# Interface edits in a minibinder against ribosome-binding factor A

The target is ribosome-binding factor A from Thermosulfidibacter takaii.

Target sequence: MMKGYKRTDRLAELIREEIADILISGSVKDLDIGFVTITRVKVSADLSFADVYFSVLDGSWDYTKQQLEMHRVEIQSYIGRDLRLKRLPKLRFFEDRSLEHVERIETLLKRIKDEEECS

Starting binder, the first template: SIIEIARQLFEAILEEVETNPDVDSSEVWKLLFLILIVAYREVPPSEKQELKDLYKEYARKILRIFRRHRQ

Computed backbone of the complex, before any changes:
């Protein structure tokens, strides 16, 4: 239900989608990072900050963070323009090294593989 | 093949996103990447780029659905 949603939670979801667009489409020129996803965005209650949690498939986590921070202003400009926001929270980037769902995915892959072979 | 299994999983997620308006986008992105991580460990080096390209294909389709809801 949307009734329990805070405005900051909705903004966090929109920011996640915008950053996903940037990473997938390459909309920010010269952003040279490996394969990266955004696992979580949290917007502070006063709208001053958006904490962006990212995971890296392969390559350097430190380099990825450095590249994101180096292009922060360009990323913020893209998001602010597309969302038509007068004031966008400042992005802060954090590593998320959690693989909390790996066992579930391995189980799902095994189930599908077994179904193909059994039939 | 691992590529074919990953494709089937990505396709199942795409179907869920297309048919269920209540799906949580943060969980979708997390699940797509977890599938990618697991599959990436299993494929030989020669197939790693193909797997990345496959992930991007489905990620773009899913992103278009989520962005369409904003219009």
């Amino acid at each position: 239900m949307m009734k329990g949603y805070k405005r900051t939670d909705r903004l966090a979801e929109l920011i996640r989608e915008e950053i996903a667009d940037i990473l997938i489409s390459g909309s920010v020129k010269d952003l040279d990072i490996g394969f990266v996803t955004i696992t979580r965005v949290k917007v502070s209650a006063d709208l001053s900050f958006a904490d962006v949690y990212f995971s890296v498939l392969d390559g350097s986590w430190d380099y990825t963070k450095q590249q994101l921070e180096m292009h922060r202003v360009e990323i913020q400009s893209y998001i602010g323009r597309d969302l038509r926001l007068k004031r966008l929270p400042k992005l802060r980037f954090f590593e998320d090294r959690s693989l909390e769902h790996v066992e579930r995915i391995e189980t799902l892959l095994k189930r599908i593989k077994d179904e193909e072979e059994c039939s | 093949s691992i590529i074919e299994i990953a494709r089937q999983l990505f396709e199942a997620i795409l179907e869920e996103v297309e048919t269920n308006p209540d799906v949580d986008s943060s969980e979708v992105w997390k699940l797509l990447f977890l599938i990618l991580i697991v599959a990436y460990r299993e494929v030989p080096p020669s197939e790693k780029q193909e797997l990345k390209d496959l992930y991007k294909e489905y990620a773009r389709k899913i992103l278009r659905i989520f962005r369409r809801h904003r219009q």

All structures and changes in binding described here are computed predictions, and none has been checked by experiment.

(1) The first design combines p.Leu34Thr and p.Tyr40His in binder helix 2. Leu34 rests against target Leu99 and Ile105, while Tyr40 contacts target Leu57 and hydrogen-bonds to Asp58. The pair is predicted to be neutral, and the template is kept. Thr34 meets target His101, Val102 and Ile105, and His40 keeps both neighbours without the hydrogen bond. Gains and losses may roughly cancel.

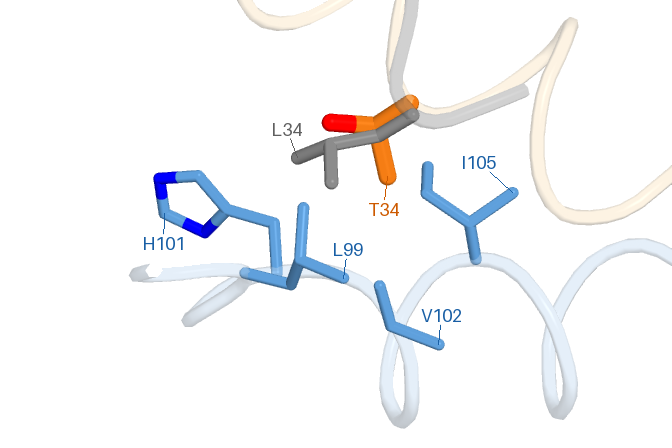
The p.Leu34Thr edit, with the old side chain in gray, the new one in orange and target Leu99, His101, Val102 and Ile105 in blue. These views use one predicted model apiece and draw its polar contacts as dashes; the text counts only contacts that most of the models share.

(2) The edits p.Ser26Asn and p.Arg41Gln replace a serine that grazes target Arg16 and an arginine that just reaches target Val102 and Glu106. The design scores level with the template and is set aside. Asn26 hydrogen-bonds to target Arg16, and Gln41 has no lasting contact. Both original residues probably contribute little in this template.

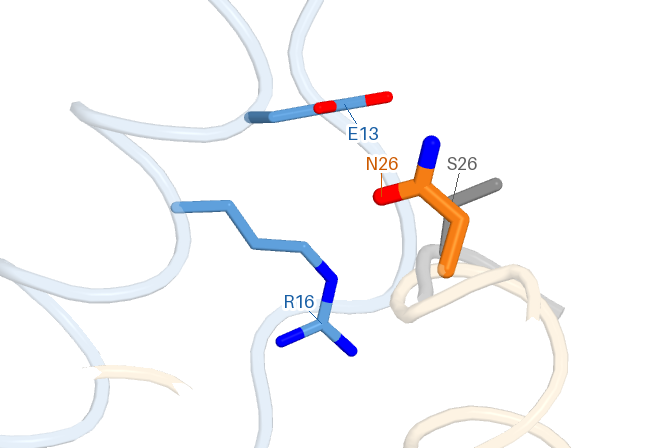
The p.Ser26Asn edit beside target Glu13 and Arg16.

(3) Here p.Leu34Ala accompanies p.Tyr40His, again changing the residues facing target Leu99 and Ile105, and Leu57 and Asp58, respectively. The combination is predicted to be beneficial and becomes the template. Ala34 contacts target His101 and Val102, while binder Ile2 and Ile5 in helix 1 gain contacts across target Leu109, Ile112 and Lys113. Only position 34 differs from design 1, so alanine is preferred to threonine, perhaps because its small side chain lets the helices settle closer.

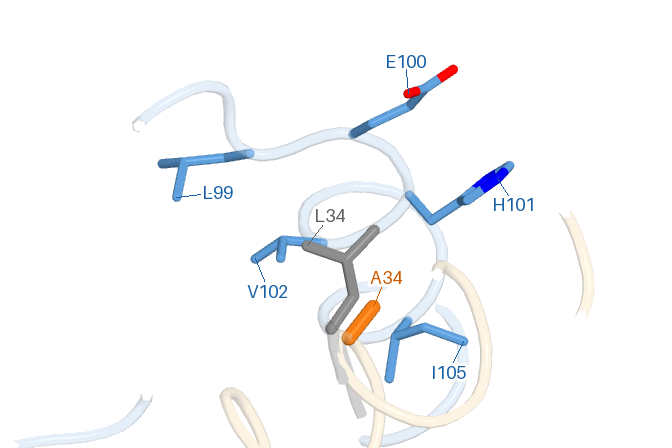
The p.Leu34Ala edit among target Leu99, His101, Val102 and Ile105.

(4) This design carries p.Ile37Met and p.Arg60Leu. Ile37 touches target Leu57 and Val102, and Arg60, in binder helix 3, lies against target Ile24. It scores above the template, and both edits are carried forward. The new residues keep the same partners, so the contacts alone do not explain the gain. Flexible methionine may fit better, or leucine may suit the nonpolar Ile24 better than a charged residue does.

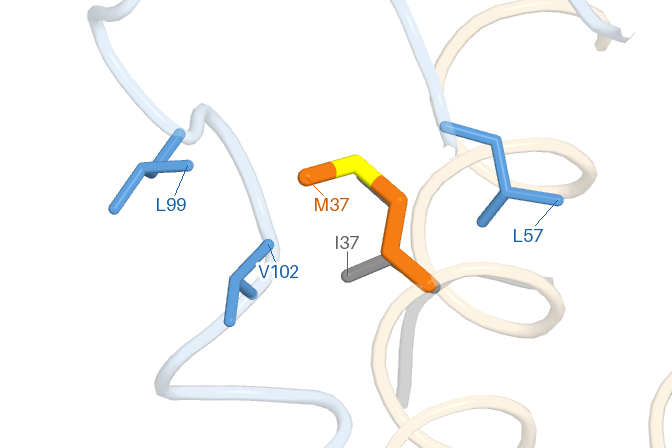
The p.Ile37Met edit with target Leu57, Leu99 and Val102.

(5) The next edits are p.Glu27Arg and p.Leu36Asn, both in helix 2. Glu27 hydrogen-bonds to target His101 near the like-charged Glu100, and Leu36 lies against target Phe35 and Leu57. The pair is predicted to be strongly deleterious and is dropped. No reliable binding arrangement emerges, so new contacts cannot be assigned. A polar amide on a hydrophobic patch is a plausible cause, as is removal of the hydrogen bond.

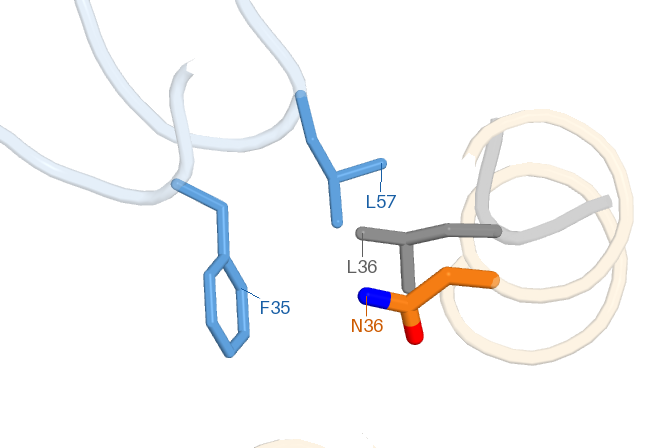
The p.Leu36Asn edit with target Phe35 and Leu57.

(6) The edits p.Lys30Asn and p.Arg67Tyr remove positive charges from helices 2 and 3. Lys30 touches target Thr39 and forms a salt bridge with Glu100, while Arg67 pairs with target Asp21. The design scores below the template, which stays. Asn30 hydrogen-bonds to target Arg16, and Tyr67 to target Glu18 and Asp21. These bonds may not compensate for the lost charge pairs.

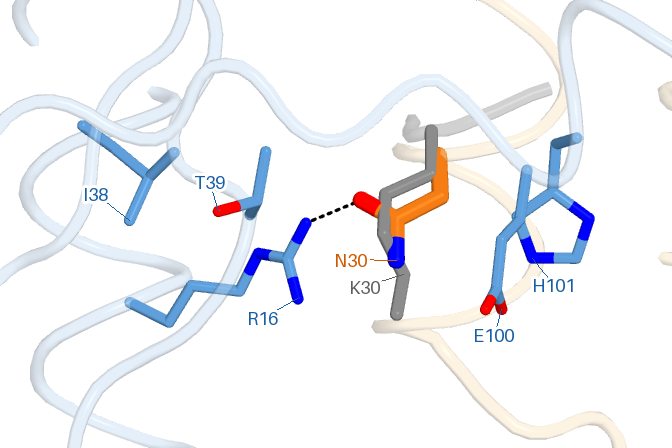
The p.Lys30Asn edit near target Arg16, Thr39 and Glu100.

(7) With p.Glu27Val and p.Lys52Leu, the design replaces the glutamate bonded to target His101 and a helix 3 lysine that lies along target Phe35 and Leu57 and pairs with Asp58. It scores far below the template and is discarded. Val27 makes no stable contact, and Leu52 retains only target Phe35. Losing the polar interactions probably outweighs any relief of repulsion from target Glu100.

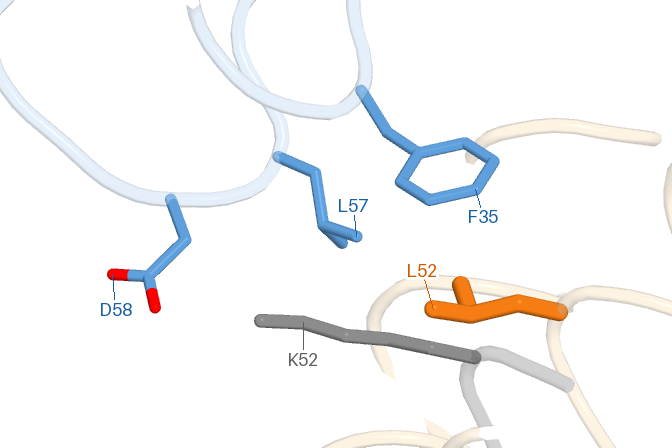
The p.Lys52Leu edit beside target Phe35, Leu57 and Asp58.

(8) This design pairs p.Lys30Asp with p.Phe33Leu. Lys30 bridges to target Glu100, and Phe33, midway along helix 2, nestles among target Phe35, Val36, Thr37, Ser55, Val56 and Leu57. The edits are predicted to be deleterious and are not retained. Asp30 forms a salt bridge with target Arg16, but Leu33 reaches only target Thr37. Leucine seems unable to cover the strand and loop surface that the aromatic ring spans, though the charge reversal may also matter.

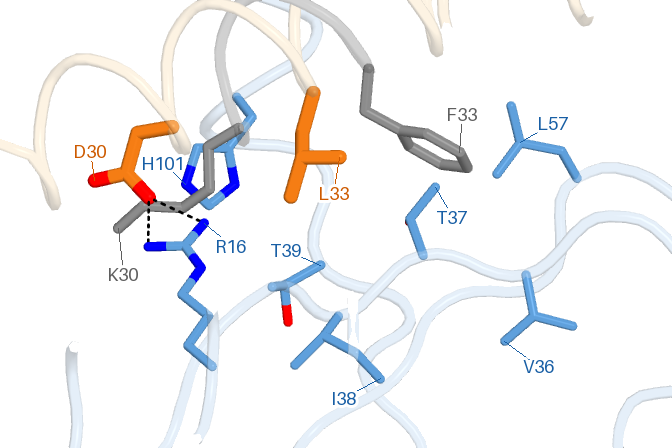
The p.Phe33Leu and p.Lys30Asp edits with target Arg16, Val36, Thr37, Thr39 and Leu57.

(9) The edit p.Phe33Leu recurs at the same patch, now with p.Ala59Ile at a helix 3 residue touching target Ile24. The result falls far below the template, which is unchanged. Leu33 only brushes target Thr37, Thr39 and Ser55, while Ile59 still meets target Ile24. Loss of the ring is again a likely cost, and added bulk at position 59 may compound it.

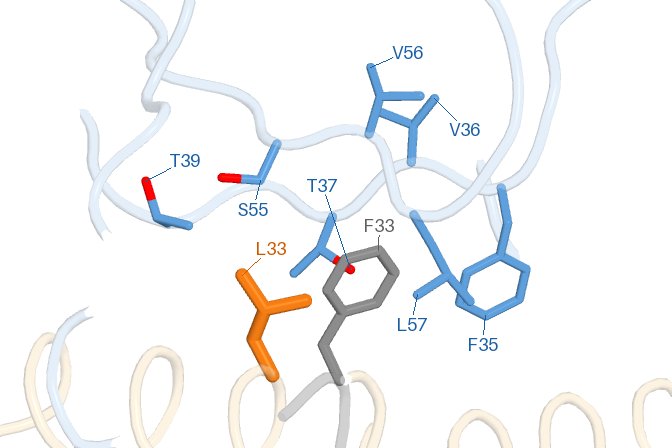
The p.Phe33Leu edit among target Phe35, Thr37, Thr39, Ser55 and Leu57.

(10) The edits p.Ser26Ala and p.His69Asn alter a serine that now rests on target Arg16 and a helix 3 histidine with no persistent target contact. Together they are predicted to be beneficial, giving a new template. Ala26 stays against Arg16, and Asn69 also lacks a partner. The contacts offer no explanation, although alanine's preference for helices could steady the start of helix 2.

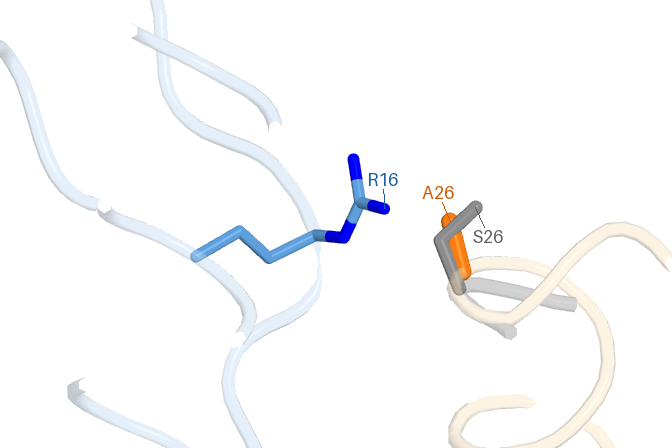
The p.Ser26Ala edit next to target Arg16.

(11) In this design, p.Ile2Gln changes a contact with target Lys113, and p.His40Met changes the residue against target Leu57 and Asp58. The predicted effect is neutral, so neither edit is kept. Gln2 scarcely reaches Lys113 and Met40 holds only Leu57, but binder Ile5 and Val38 pick up target Leu109, which may offset those losses.

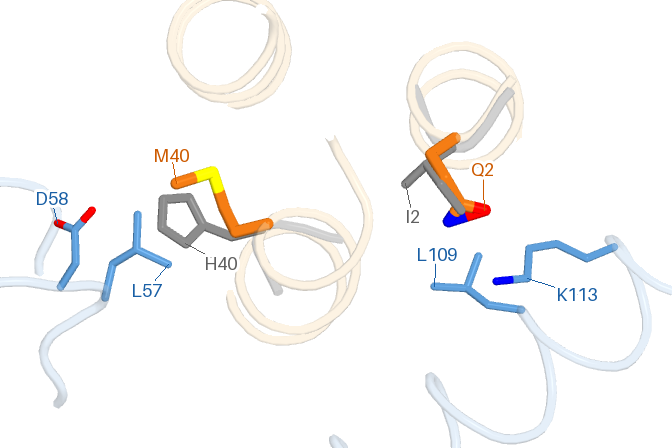
The p.His40Met and p.Ile2Gln edits with target Leu57, Asp58, Leu109 and Lys113.

(12) Next come p.Trp29Lys and p.Lys56Gln. Trp29, in helix 2, hydrogen-bonds to target Glu17 and contacts Ala20 and Ile24, the last of which binder Lys56 skims. The pair is predicted to be strongly deleterious, and the template stands. Lys29 forms salt bridges with target Glu17 and Asp21, and Gln56 bonds to the backbone of target Ile24. These contacts do not account for the drop, which might reflect placing a positive charge near target Arg16.

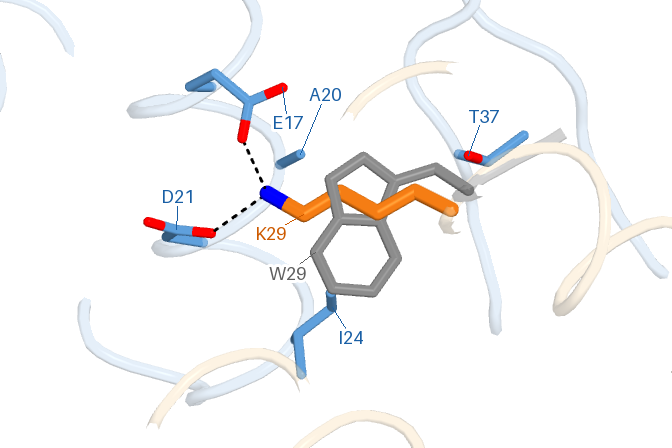
The p.Trp29Lys edit near target Glu17, Ala20, Asp21 and Ile24.

(13) The edits p.Arg41Trp and p.Arg70Lys affect salt bridges: Arg41 now pairs with target Glu106, and Arg70, at the end of helix 3, with target Glu18 and Asp21. The design scores far below the template and is dropped. Neither new residue holds a contact, and the binder shifts on the target. Loss of both anchors is a likely cause; Arg41 had no such bridge to lose in design 2.

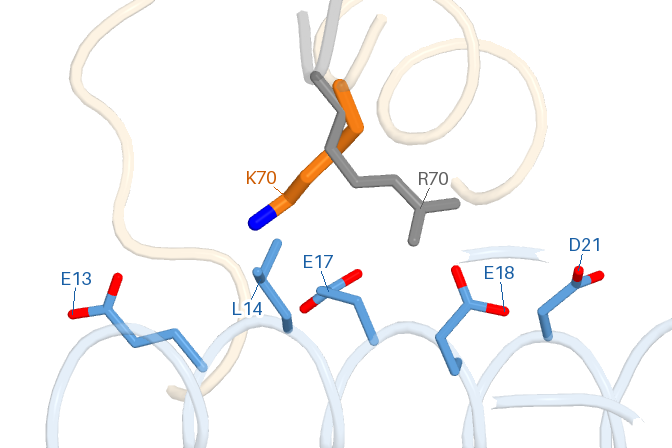
The p.Arg70Lys edit with target Glu13, Glu17, Glu18 and Asp21.

(14) This design introduces p.Leu36Met, at the contact with target Phe35 and Leu57, and p.Arg70Leu, at the bridges to target Glu18 and Asp21. A strongly deleterious effect is predicted, and the template remains. Met36 keeps its partners, while Leu70 lies on target Glu13, Leu14 and Glu17 and bonds through its backbone to Arg10. Binder Ala26, Val38 and Lys52 each lose a contact, suggesting that one or both edits disturb the wider fit.

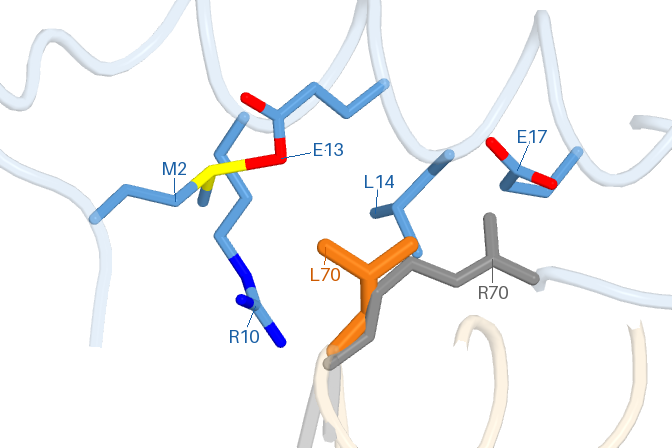
The p.Arg70Leu edit, with the old binder overlaid on the new pose, near target Arg10, Glu13, Leu14 and Glu17.

(15) The edits p.Glu42Ile and p.Arg70Met replace a helix 2 glutamate in slight contact with target Lys113 and the arginine bridging to target Glu18 and Asp21. The design scores about even with the template and is not adopted. Ile42 grazes target Leu109, and Met70 rests on target Glu17. New packing elsewhere, on target Leu99 and Leu109, may compensate. Arg70 thus appears dispensable, and its removal alone is unlikely to explain designs 13 and 14.

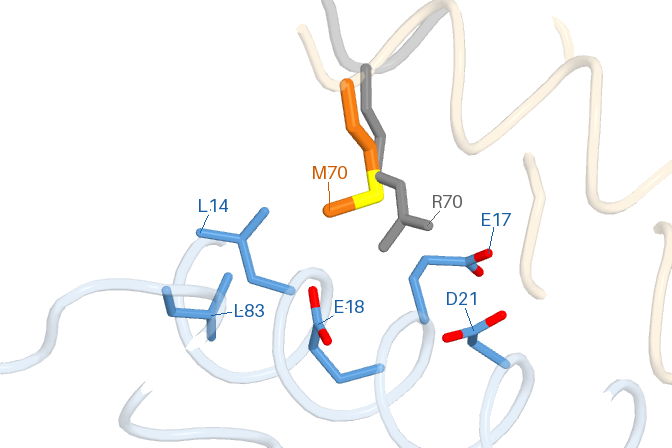
The p.Arg70Met edit beside target Leu14, Glu17, Glu18 and Asp21.

(16) Here p.Lys30Ile and p.Arg41Ala replace the salt-bridge partners of target Glu100 and Glu106. The combination is predicted to be strongly deleterious and is discarded. Ile30 hardly reaches target Thr39 and Leu99, Ala41 has no lasting partner, and the binder changes position. The two charges may help align helix 2, although their contributions cannot be separated.

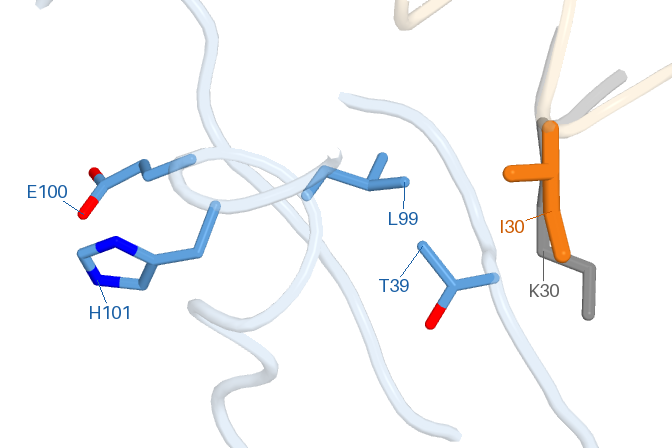
The p.Lys30Ile edit with target Thr39, Leu99, Glu100 and His101.

(17) This design combines p.Trp29Asp and p.Arg67Lys. Trp29 contacts target Glu17, Ala20 and Ile24, and Arg67 pairs with target Asp21. It scores above the template and replaces it. Asp29 forms a salt bridge with target Arg16, Lys67 bridges to target Glu18 and Asp21, and binder Ser25 gains a backbone hydrogen bond to Arg16. Read with design 12, this suggests that charge matters more than bulk at position 29, but neither edit is tested alone.

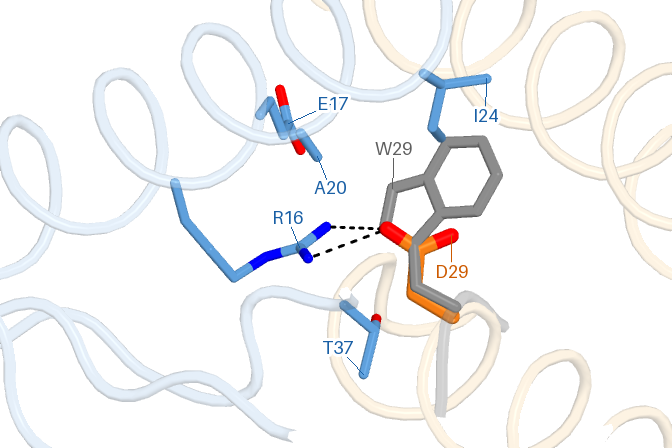
The p.Trp29Asp edit near target Arg16, Glu17, Ala20 and Ile24.

(18) The edits p.Leu60His and p.Arg70Gln change a leucine against target Ile24 and Ser25 and an arginine now paired with target Glu13 and Glu17. They are predicted to be neutral, leaving the template in place. His60 keeps Ile24, while Gln70 touches target Leu14 and hydrogen-bonds to Glu17 and, through its backbone, to Arg10. These bonds may stand in for the salt bridges.

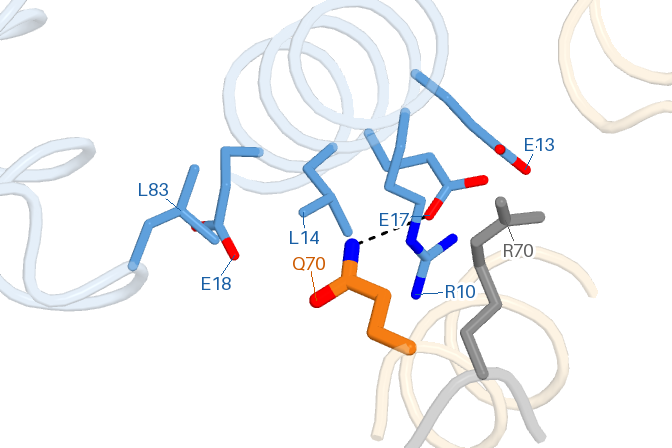
The p.Arg70Gln edit with target Arg10, Glu13, Leu14 and Glu17.

Design 17 is the best overall, scoring far above the starting binder with a confidently predicted interface. It carries p.Ser26Ala, p.Trp29Asp, p.Leu34Ala, p.Ile37Met, p.Tyr40His, p.Arg60Leu, p.Arg67Lys and p.His69Asn.

Final sequence: SIIEIARQLFEAILEEVETNPDVDSAEVDKLLFAILMVAHREVPPSEKQELKDLYKEYALKILRIFKRNRQ

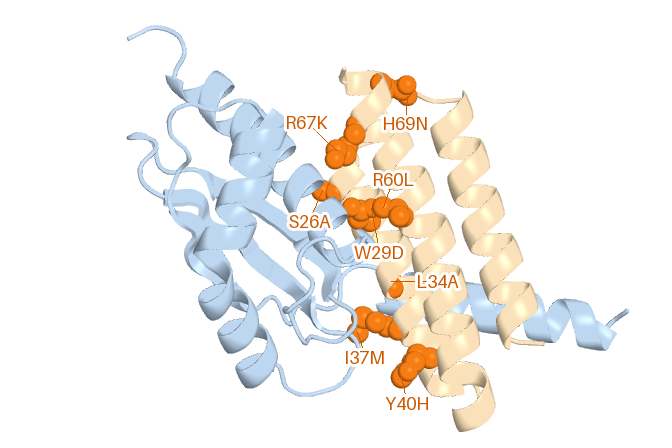
The final complex, with the target in pale blue, the binder in pale orange and side chains that differ from the start as orange spheres.

The predictions favor a hydrophobic centre on binder helix 2: aromatic Phe33 on the target patch around Phe35 and Leu57, nonpolar Leu36 and Met37 beside it, and a small Ala34 against target His101 and Val102. Binder Ile5, Leu9 and Val38 extend the packing along the target's C-terminal helix. Around this centre they favor complementary charges, with binder Asp29 facing target Arg16, and binder Lys30, Arg41, Lys52 and Lys67 facing target Glu100, Glu106, Asp58 and the Glu18–Asp21 pair, respectively. Binder positions 40, 60 and 70 accept several kinds of side chain.

Because the edits come in pairs, individual liabilities are inferred. The predictions argue against leucine at binder position 33, lysine at 29, replacing Glu27, Lys30, Leu36 or Lys52, and removing Arg41 once its salt bridge has formed. They also give little reason to trust a new salt bridge or hydrogen bond by itself, since several designs gain one and still score below their template.